# Nanobody edits against the growth inhibitor PemK

The target was the growth inhibitor PemK from Rhodospirillales.

Target sequence: MEIPAPKVGHVIAYAYVWRQEYAAGQREGAKNRPCAIVLATARDNGGRLIVTVAPITHTPPSDPAAAVEIWPLTKKRLGLDGNRSWVIVDDLNVFTWPGFDLQPVPQRPETCLYGPLPGGLIRQIRAAIARCYPSAALSDRDV

Starting nanobody, numbered sequentially along the chain: DVQLQASGGGSVQAGGSLRLSCVASQNISRFVSLGWYRQVPGSQRERVALIVLGNPTYAGSVEGRFTISRDNAKNSIYLQMNNLKPEDSAVYYCRATRRRDYWGQGTQVTVSS

Computed backbone of the complex, before any changes:
């Protein structure tokens, strides 16, 4: 599996851990899911990148302010299924790239990358995270 | 570790202005969240203004009067506080989050009527 450099706005396959699971002590993701990269920055002294991701789910959000829906055309371009999907913006994971929880895309096992979000959508997602902060959880997957 | 040094507090009359500064020991572009909280004795720290993934947010009580900004070259964040009111009197703390939270030691703001 080739692992590209991470970029803000890219959707990756990742073994995500939800905030409630993380708080209960879980450190391994139960399920591979698409996740959007919202931040990618160098460690001190230019080392490997630290990446923050938000999960994508088919579960309708109970609080619309804590989610951003992905449009059908964007989902088609990414190779995602036709079911409605949301980026959850109050539940985040942070890890050092590439990390052990990167997964192959189910239909394209040579890559972990589904593709890029449109610029407008990633800006909307990042703004929604800001509106939920500081109530958003940030789970450190490197521990 | 990340160290945060807050400064710029002081005493001012109501209607006046102050500018708070916070200098980080690391490149501030690496943080998910940067900003300011304040605390009066006997209360919990409350959010004043944050920059989250480049997006400023404000508590309703300060919106329109306070402006948060950053200078990546100086590893600094600022809080411009205009039209200050006695209820703005507090210790102001800068906070940064990357994997965990880092707090400055605070700077006192006192607004007299």
């Amino acid at each position: 599996m080739e692992i590209p450099a991470p970029k803000v706005g890219h959707v990756i396959a990742y073994a995500y851990v939800w905030r409630q699971e993380y708080a209960a002590g879980q450190r391994e993701g139960a399920k591979n899911r698409p996740c959007a990269i919202v931040l990618a920055t160098a460690r001190d002294n230019g080392g490997r990148l630290i990446v923050t991701v938000a999960p994508i789910t088919h579960t309708p959000p109970s609080d619309p302010a804590a989610a951003v829906e992905i449009w059908p055309l964007t989902k088609k371009r990414l190779g995602l299924d036709g079911n409605r999907s949301w980026v959850i913006v109050d539940d985040l994971n942070v890890f050092t790239w590439p990390g052990f929880d990167l997964q192959p895309v189910p239909q394209r096992p040579e890559t972990c990358l589904y593709g890029p979000l449109p610029g407008g959508l990633i800006r909307q997602i990042r703004a929604a995270i800001a509106r939920c902060y500081p109530s958003a959880a940030l789970s450190d997957r490197d521990v | 570790d990340v160290q945060l040094q807050a400064s710029g507090g002081g005493s001012v009359q109501a209607g006046g202005s102050l500018r708070l500064s916070c200098v980080a020991s690391q490149n501030i572009s690496r943080f998910v969240s940067l900003g300011w909280y304040r605390q009066v004795p006997g209360s919990q720290r409350e959010r004043v203004a944050l920059i989250v993934l480049g997006n400023p947010t404000y508590a309703g009580s300060v919106e329109g009067r306070f402006t948060i900004s950053r200078d990546n070259a100086k590893n600094s964040i600022y809080l411009q506080m205009n039209n200050l009111k006695p209820e703005d009197s507090a210790v102001y703390y800068c906070r940064a989050t990357r994997r965990r939270d880092y707090w400055g030691q605070g700077t006192q703001v006192t607004v007299s009527s």

All structures and effects on binding were computed, and none was measured by experiment.

## Step 1: Ser33 to Ile and Asn55 to Val

Binder Ser33, in CDR1, lay against target Tyr133, and Asn55, in CDR2, against Ala127 and Ala130 of a target helix. The predicted effect of changing them to Ile and Val, judged against the starting design, was a large reduction in binding. No reliable pose emerged. Branched side chains may have fitted poorly, but the edits could not be separated.

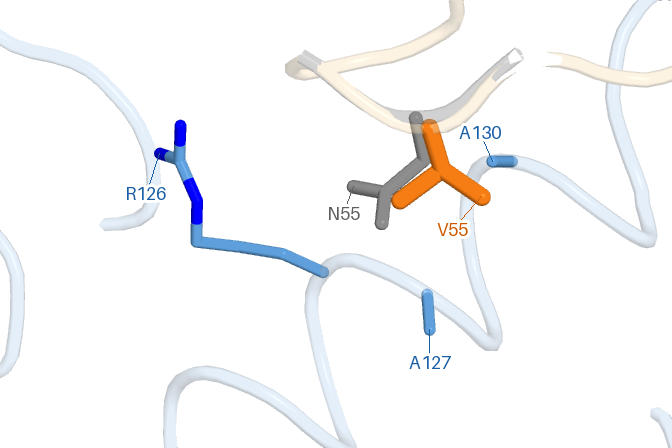
Asn55 to Val, overlaid on the earlier pose near target Arg126, Ala127 and Ala130, with the old side chain gray, the new one orange and target residues blue. Only one of the repeated predictions is pictured each time, with dashes for its possible hydrogen bonds; the text goes by what most predictions agree on, which may be fewer bonds.

## Step 2: Val32 to Phe

Binder Val32, in CDR1, only grazed target Leu39, Thr52, Tyr133 and Leu138. The Phe variant was predicted to be a large improvement and became the running best. The ring packed against all four and also reached target Leu92 and Ile129, probably filling a mostly hydrophobic pocket that Val had left underfilled. Binder Arg95 gained a hydrogen bond to target Tyr133, while Arg98 lost one to the target backbone.

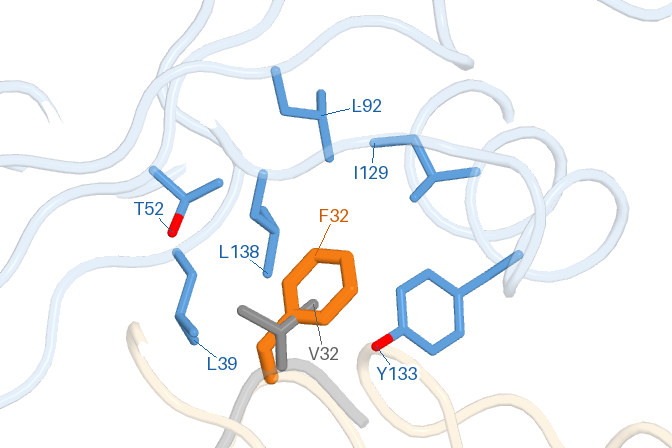
Val32 to Phe among target Leu39, Thr52, Leu92, Ile129, Tyr133 and Leu138.

## Step 3: Leu50 to Phe

Binder Leu50, in CDR2, rested on target Tyr133. Changing it to Phe amounted to a downgrade in predicted binding, and Leu was kept. Phe still met Tyr133, and hydrogen bonds formed elsewhere, but binder Arg30, Phe32 and Thr57 lost packing against target Asp44, Leu39 and Ala130, respectively. The bulkier ring may have shifted the binder without reaching any new partner.

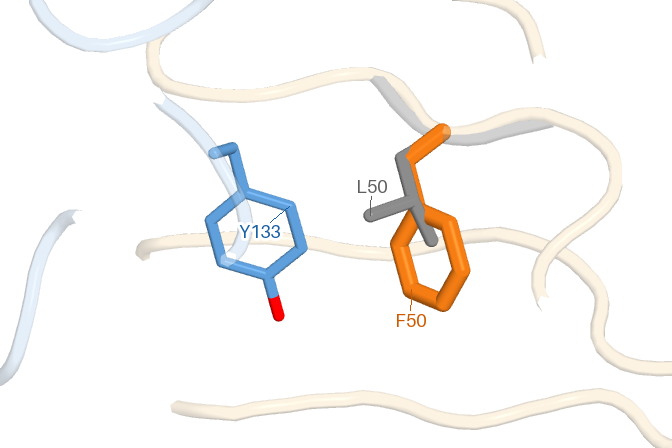
Leu50 to Phe beside target Tyr133.

## Step 4: Thr57 to Trp

Binder Thr57, in CDR2, sat against target Ala130. In the Trp variant, the binder's modelled hold on the target was much weaker. Trp lay on target Pro134 instead, and added contacts between binder Arg30 and the target did not compensate. The indole was probably too large for the space beside the helix.

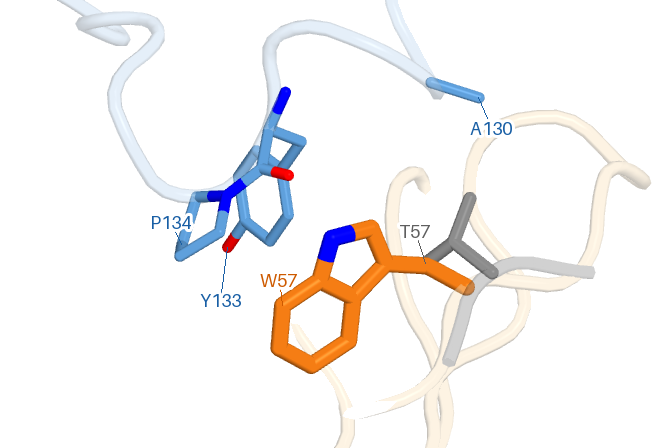
Thr57 to Trp near target Ala130, Tyr133 and Pro134.

## Step 5: Ser29 to Leu and Arg30 to His

In the binder's CDR1, Ser29 brushed target Thr41, while Arg30 packed on target Thr41 and Asp44 and hydrogen-bonded to the Arg43 backbone. In this model, Leu29 and His30 together appeared to leave the binder better at binding, and both were carried forward. Leu29 only skimmed target Leu39 and Thr41. His30 packed on target Thr41 and Ala42, with backbone-mediated hydrogen bonds to both. A compact ring may have suited this strand end, although neither edit was tested alone.

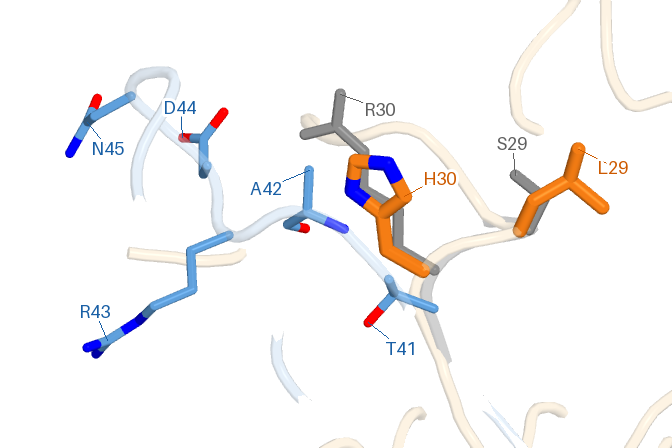
Arg30 to His and Ser29 to Leu beside target Thr41, Ala42, Arg43, Asp44 and Asn45.

## Step 6: His30 to Phe and Phe32 to Ile

Binder His30 lay on target Thr41 and Ala42, and Phe32 filled the pocket between target Leu39 and Tyr133. The computed effect of Phe30 with Ile32, judged against the running best, was a reduction in binding. Phe30 kept the packing of His but not its hydrogen bonds. Ile32 made only glancing contacts, much as Val had, so an underfilled pocket probably contributed.

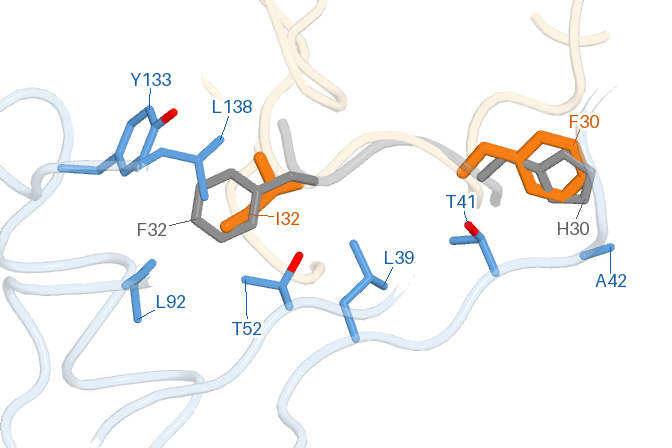
Phe32 to Ile and His30 to Phe with target Leu39, Thr41, Ala42, Thr52, Leu92, Tyr133 and Leu138.

## Step 7: Phe32 to Tyr and Leu50 to Met

Binder Phe32 occupied its pocket, and Leu50 touched target Tyr133. The variant with Tyr32 and Met50 was a large predicted regression from the running best. It docked differently, with Tyr32 against target Gln103 and Pro104, and Met50 against target Phe100. The pocket may not have accommodated a hydroxyl group, though Met50 could also have been responsible.

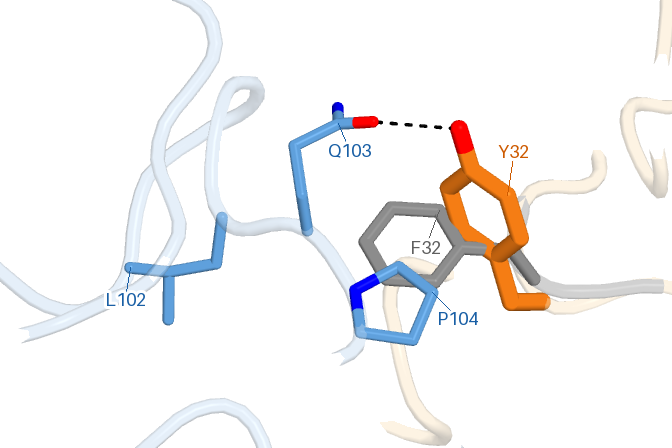
Phe32 to Tyr near target Leu102, Gln103 and Pro104, with the earlier binder overlaid on the variant's pose.

## Step 8: Arg95 to Lys

Binder Arg95, in CDR3, was hydrogen-bonded to target Tyr133. The edit to Lys amounted to an upgrade in predicted binding and joined the running best. Lys kept the positive charge but lost the hydrogen bond and hardly reached Tyr133. The contacts did not explain the gain.

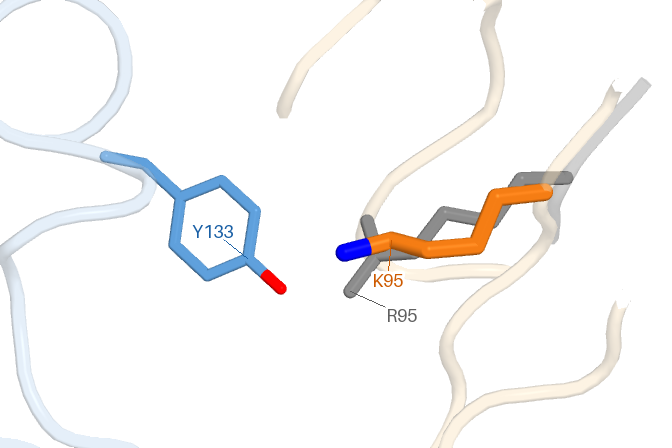
Arg95 to Lys beside target Tyr133.

## Step 9: Ser33 to Thr and Arg98 to Gly

Binder Ser33 touched target Tyr133, and Arg98, in CDR3, packed on target Ile50. With Thr33 and Gly98, the binder's predicted hold was far weaker. Thr33 stayed on Tyr133, but Gly98 left Ile50, and binder Phe32 and Arg99 lost contact with target Thr52 and Val94, respectively. Removing a long side chain and making the loop more flexible may have loosened CDR3, although a cost from Thr33 was not excluded.

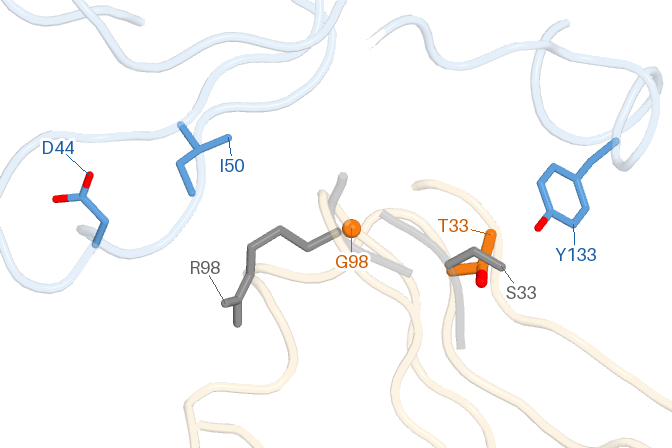
Arg98 to Gly and Ser33 to Thr with target Asp44, Ile50 and Tyr133.

## Step 10: Leu53 to Phe and Arg99 to Gly

Binder Leu53, in CDR2, packed on target Val38, Leu39, Arg126 and Ile129, and its backbone hydrogen-bonded to Arg126. Binder Arg99, in CDR3, lay across target Ile50 and Val94, hydrogen-bonded to Thr96 and formed salt bridges with Asp140 and Asp142. In this model, Phe53 with Gly99 appeared to leave the binder much worse at binding.

Phe53 kept the packing but lost the hydrogen bond, and binder Asn55 and Thr57 lost contacts with the helix. Gly99 retained only faint contacts and no salt bridges. Either loss could have been costly.

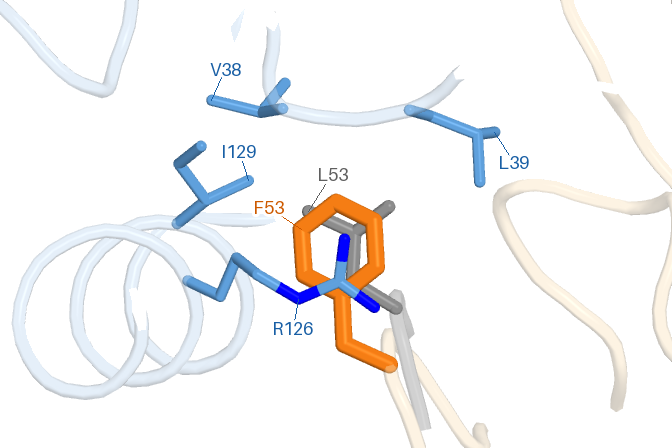
Leu53 to Phe among target Val38, Leu39, Arg126 and Ile129.

## Step 11: Gln26 to His and Leu53 to Val

Binder Gln26, in CDR1, had no stable target contact at this stage, while Leu53 spanned the target's strand and helix. The predicted effect of His26 with Val53 was a reduction in binding. His26 likewise found no steady partner. Val53 kept the backbone hydrogen bond and the helix contacts, but was apparently too short to reach target Val38 and Leu39.

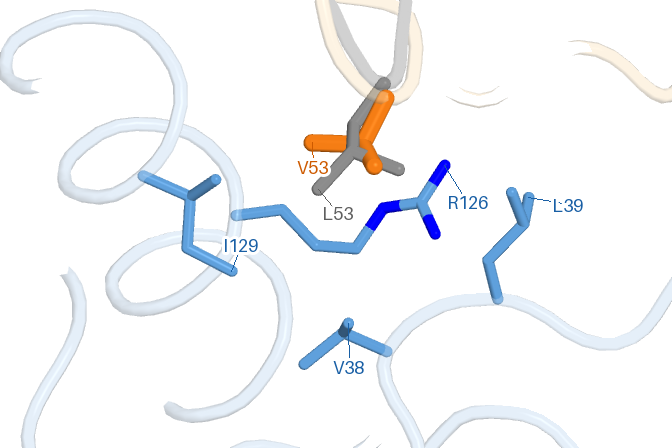
Leu53 to Val with target Val38, Leu39, Arg126 and Ile129.

## Step 12: Ser33 to Tyr and Leu50 to Phe

Binder Ser33 and Leu50 both touched target Tyr133. The variant carrying Tyr33 and Phe50 was a large computed regression from the running best. Its pose was too uncertain for contacts to be assigned. Phe50 alone had already been unfavorable, and a second ring probably added crowding around Tyr133.

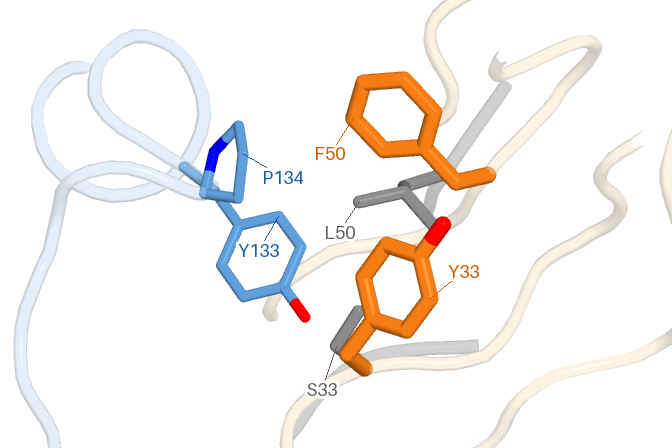
Leu50 to Phe and Ser33 to Tyr near target Tyr133 and Pro134.

## Step 13: Phe31 to Tyr and Arg99 to Glu

Binder Phe31, in CDR1, grazed target Leu39, and Arg99 paired with target Asp140 and Asp142. Tyr31 with Glu99 amounted to a major downgrade in predicted binding. The binder could not be placed reliably. Glu would have brought a negative charge to the aspartates, making repulsion a plausible cause, but the share of Tyr31 was unknown.

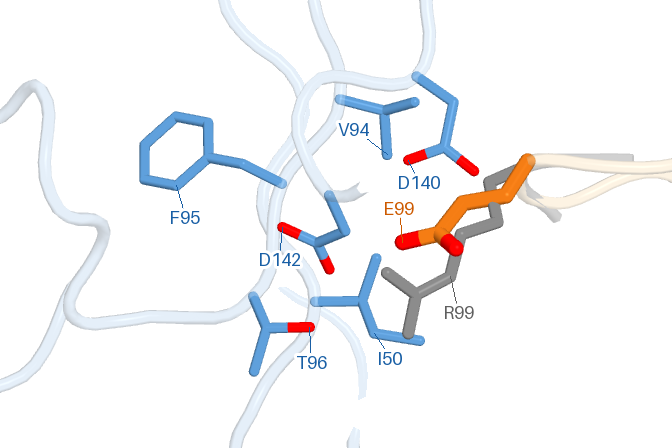
Arg99 to Glu, overlaid on the earlier pose near target Ile50, Val94, Thr96, Asp140 and Asp142.

## Step 14: Leu53 to Ile

Binder Leu53 touched target Val38, Leu39, Arg126 and Ile129. In the Ile variant, the binder's modelled hold was weaker. Ile kept the backbone hydrogen bond but lost Val38, and binder Arg99 came close to the like-charged target Arg43. Because Leu and Ile are isomers, shape probably mattered: branching next to the backbone appeared to limit the reach toward Val38, as it had with Val.

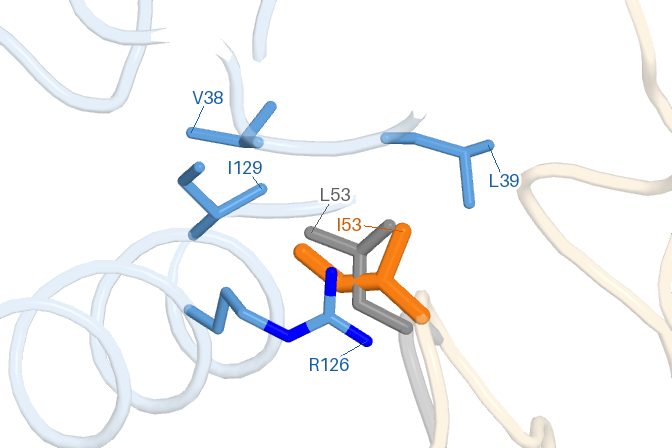
Leu53 to Ile with target Val38, Leu39, Arg126 and Ile129.

## Step 15: His30 to Asn and Leu53 to Phe

Binder His30 packed on target Thr41 and Ala42, and Leu53 lay between strand and helix. In this model, Asn30 with Phe53 appeared to leave the binder far worse at binding. Asn30 gained a backbone hydrogen bond to Thr41 but left Ala42. As in step 10, Phe53 lost the hydrogen bond to target Arg126, and binder Asn55 and Thr57 lost helix contacts. The repetition suggested that the ring displaced CDR2, although Phe53 was never tested alone.

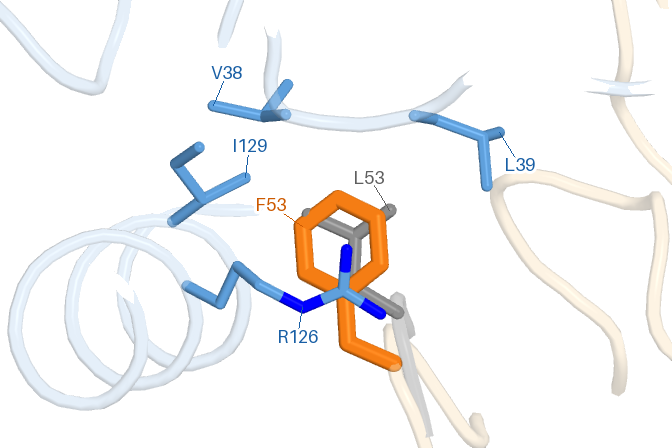
Leu53 to Phe beside target Val38, Leu39, Arg126 and Ile129.

## Step 16: Phe32 to Pro

Binder Phe32 sat among target Leu39, Thr52, Leu92, Ile129, Tyr133 and Leu138. The computed effect of Pro, judged against the running best, was a large reduction in binding. The binder adopted another pose, with Pro32 on target Pro104. Proline was probably too small for the pocket and may also have distorted CDR1.

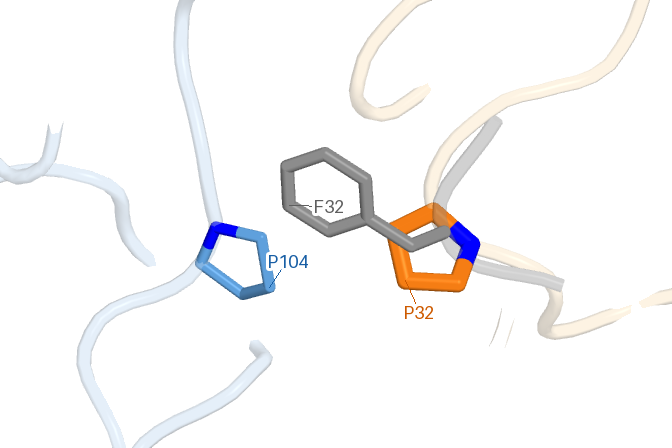
Phe32 to Pro near target Pro104, with the earlier binder overlaid on the variant's pose.

## Step 17: Ser33 to Leu and Val52 to Ile

Binder Ser33 touched target Tyr133, and Val52, in CDR2, touched target Ala130 and Tyr133. The variant with Leu33 and Ile52 was a predicted regression from the running best. Both larger side chains kept the same partners, while binder Phe32 lost contact with target Thr52. The added bulk may have nudged Phe32 within its pocket.

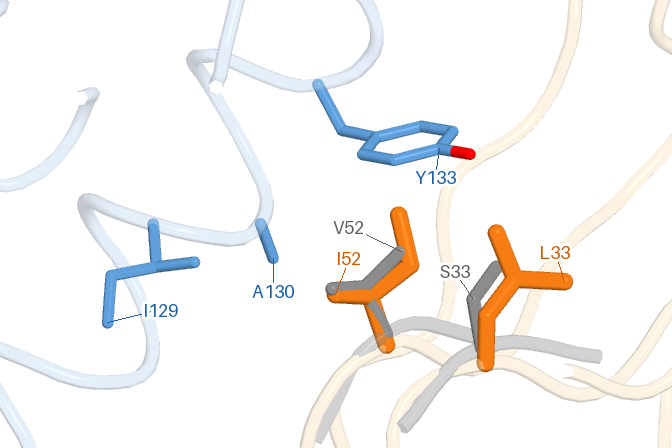
Val52 to Ile and Ser33 to Leu near target Ile129, Ala130 and Tyr133.

## Step 18: Leu50 to Tyr and Asn55 to Gln

Binder Leu50 rested on target Tyr133, and Asn55 on target Ala127 and Ala130. Tyr50 with Gln55 amounted to a large downgrade in predicted binding. Tyr50 and binder Ser33 gained hydrogen bonds to Tyr133, but Gln55 left Ala127. Binder Leu53 lost both target Val38 and its hydrogen bond to Arg126, and Thr57 lost Ala130. The larger side chains probably disturbed the fit of CDR2 along the helix.

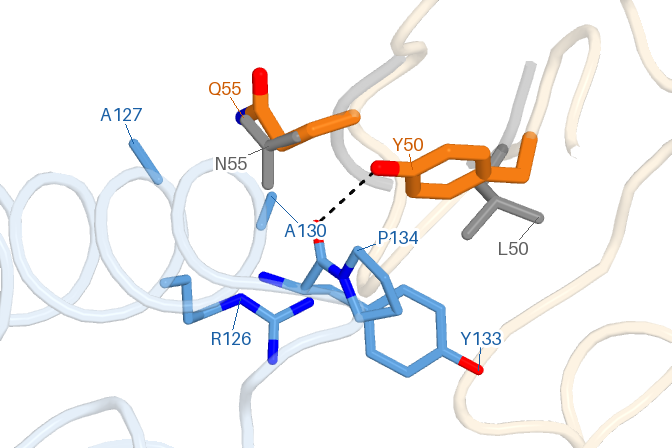
Asn55 to Gln and Leu50 to Tyr with target Arg126, Ala127, Ala130, Tyr133 and Pro134.

## The resulting design

The best design overall came from step 8 and carried Ser29 to Leu, Arg30 to His, Val32 to Phe and Arg95 to Lys. It was predicted to bind far better than the starting nanobody, with a confidently modelled interface.

Final sequence: DVQLQASGGGSVQAGGSLRLSCVASQNILHFFSLGWYRQVPGSQRERVALIVLGNPTYAGSVEGRFTISRDNAKNSIYLQMNNLKPEDSAVYYCKATRRRDYWGQGTQVTVSS

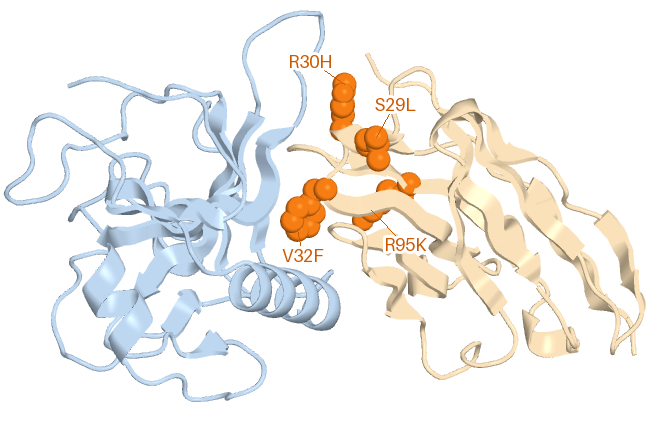
The final complex, with the target pale blue, the binder pale orange and the side chains that differ from the start as orange spheres.

## What the predictions favored

The predictions favored two closely fitted hydrophobic anchors. Binder Phe32 filled the pocket formed by target Leu39, Thr52, Leu92, Ile129, Tyr133 and Leu138, and variants with Val, Ile, Pro or Tyr there fared worse. Binder Leu53 reached target Val38 and Leu39 while keeping its backbone hydrogen bond to Arg126, a combination that Val, Ile and Phe did not achieve.

In CDR3, the predictions favored Arg99 facing target Asp140 and Asp142, and Arg98 over target Ile50, although both were changed only in paired edits. Lys was preferred to Arg at binder position 95. His30 against target Thr41 and Ala42 was favored in combination with Leu29.

Along the target helix and Tyr133, the predictions favored the modest side chains of binder Ser33, Leu50, Val52, Asn55 and Thr57. They argued against aromatic bulk on that surface, against underfilling the pocket, and against removing or reversing the positive charge that faced the aspartates.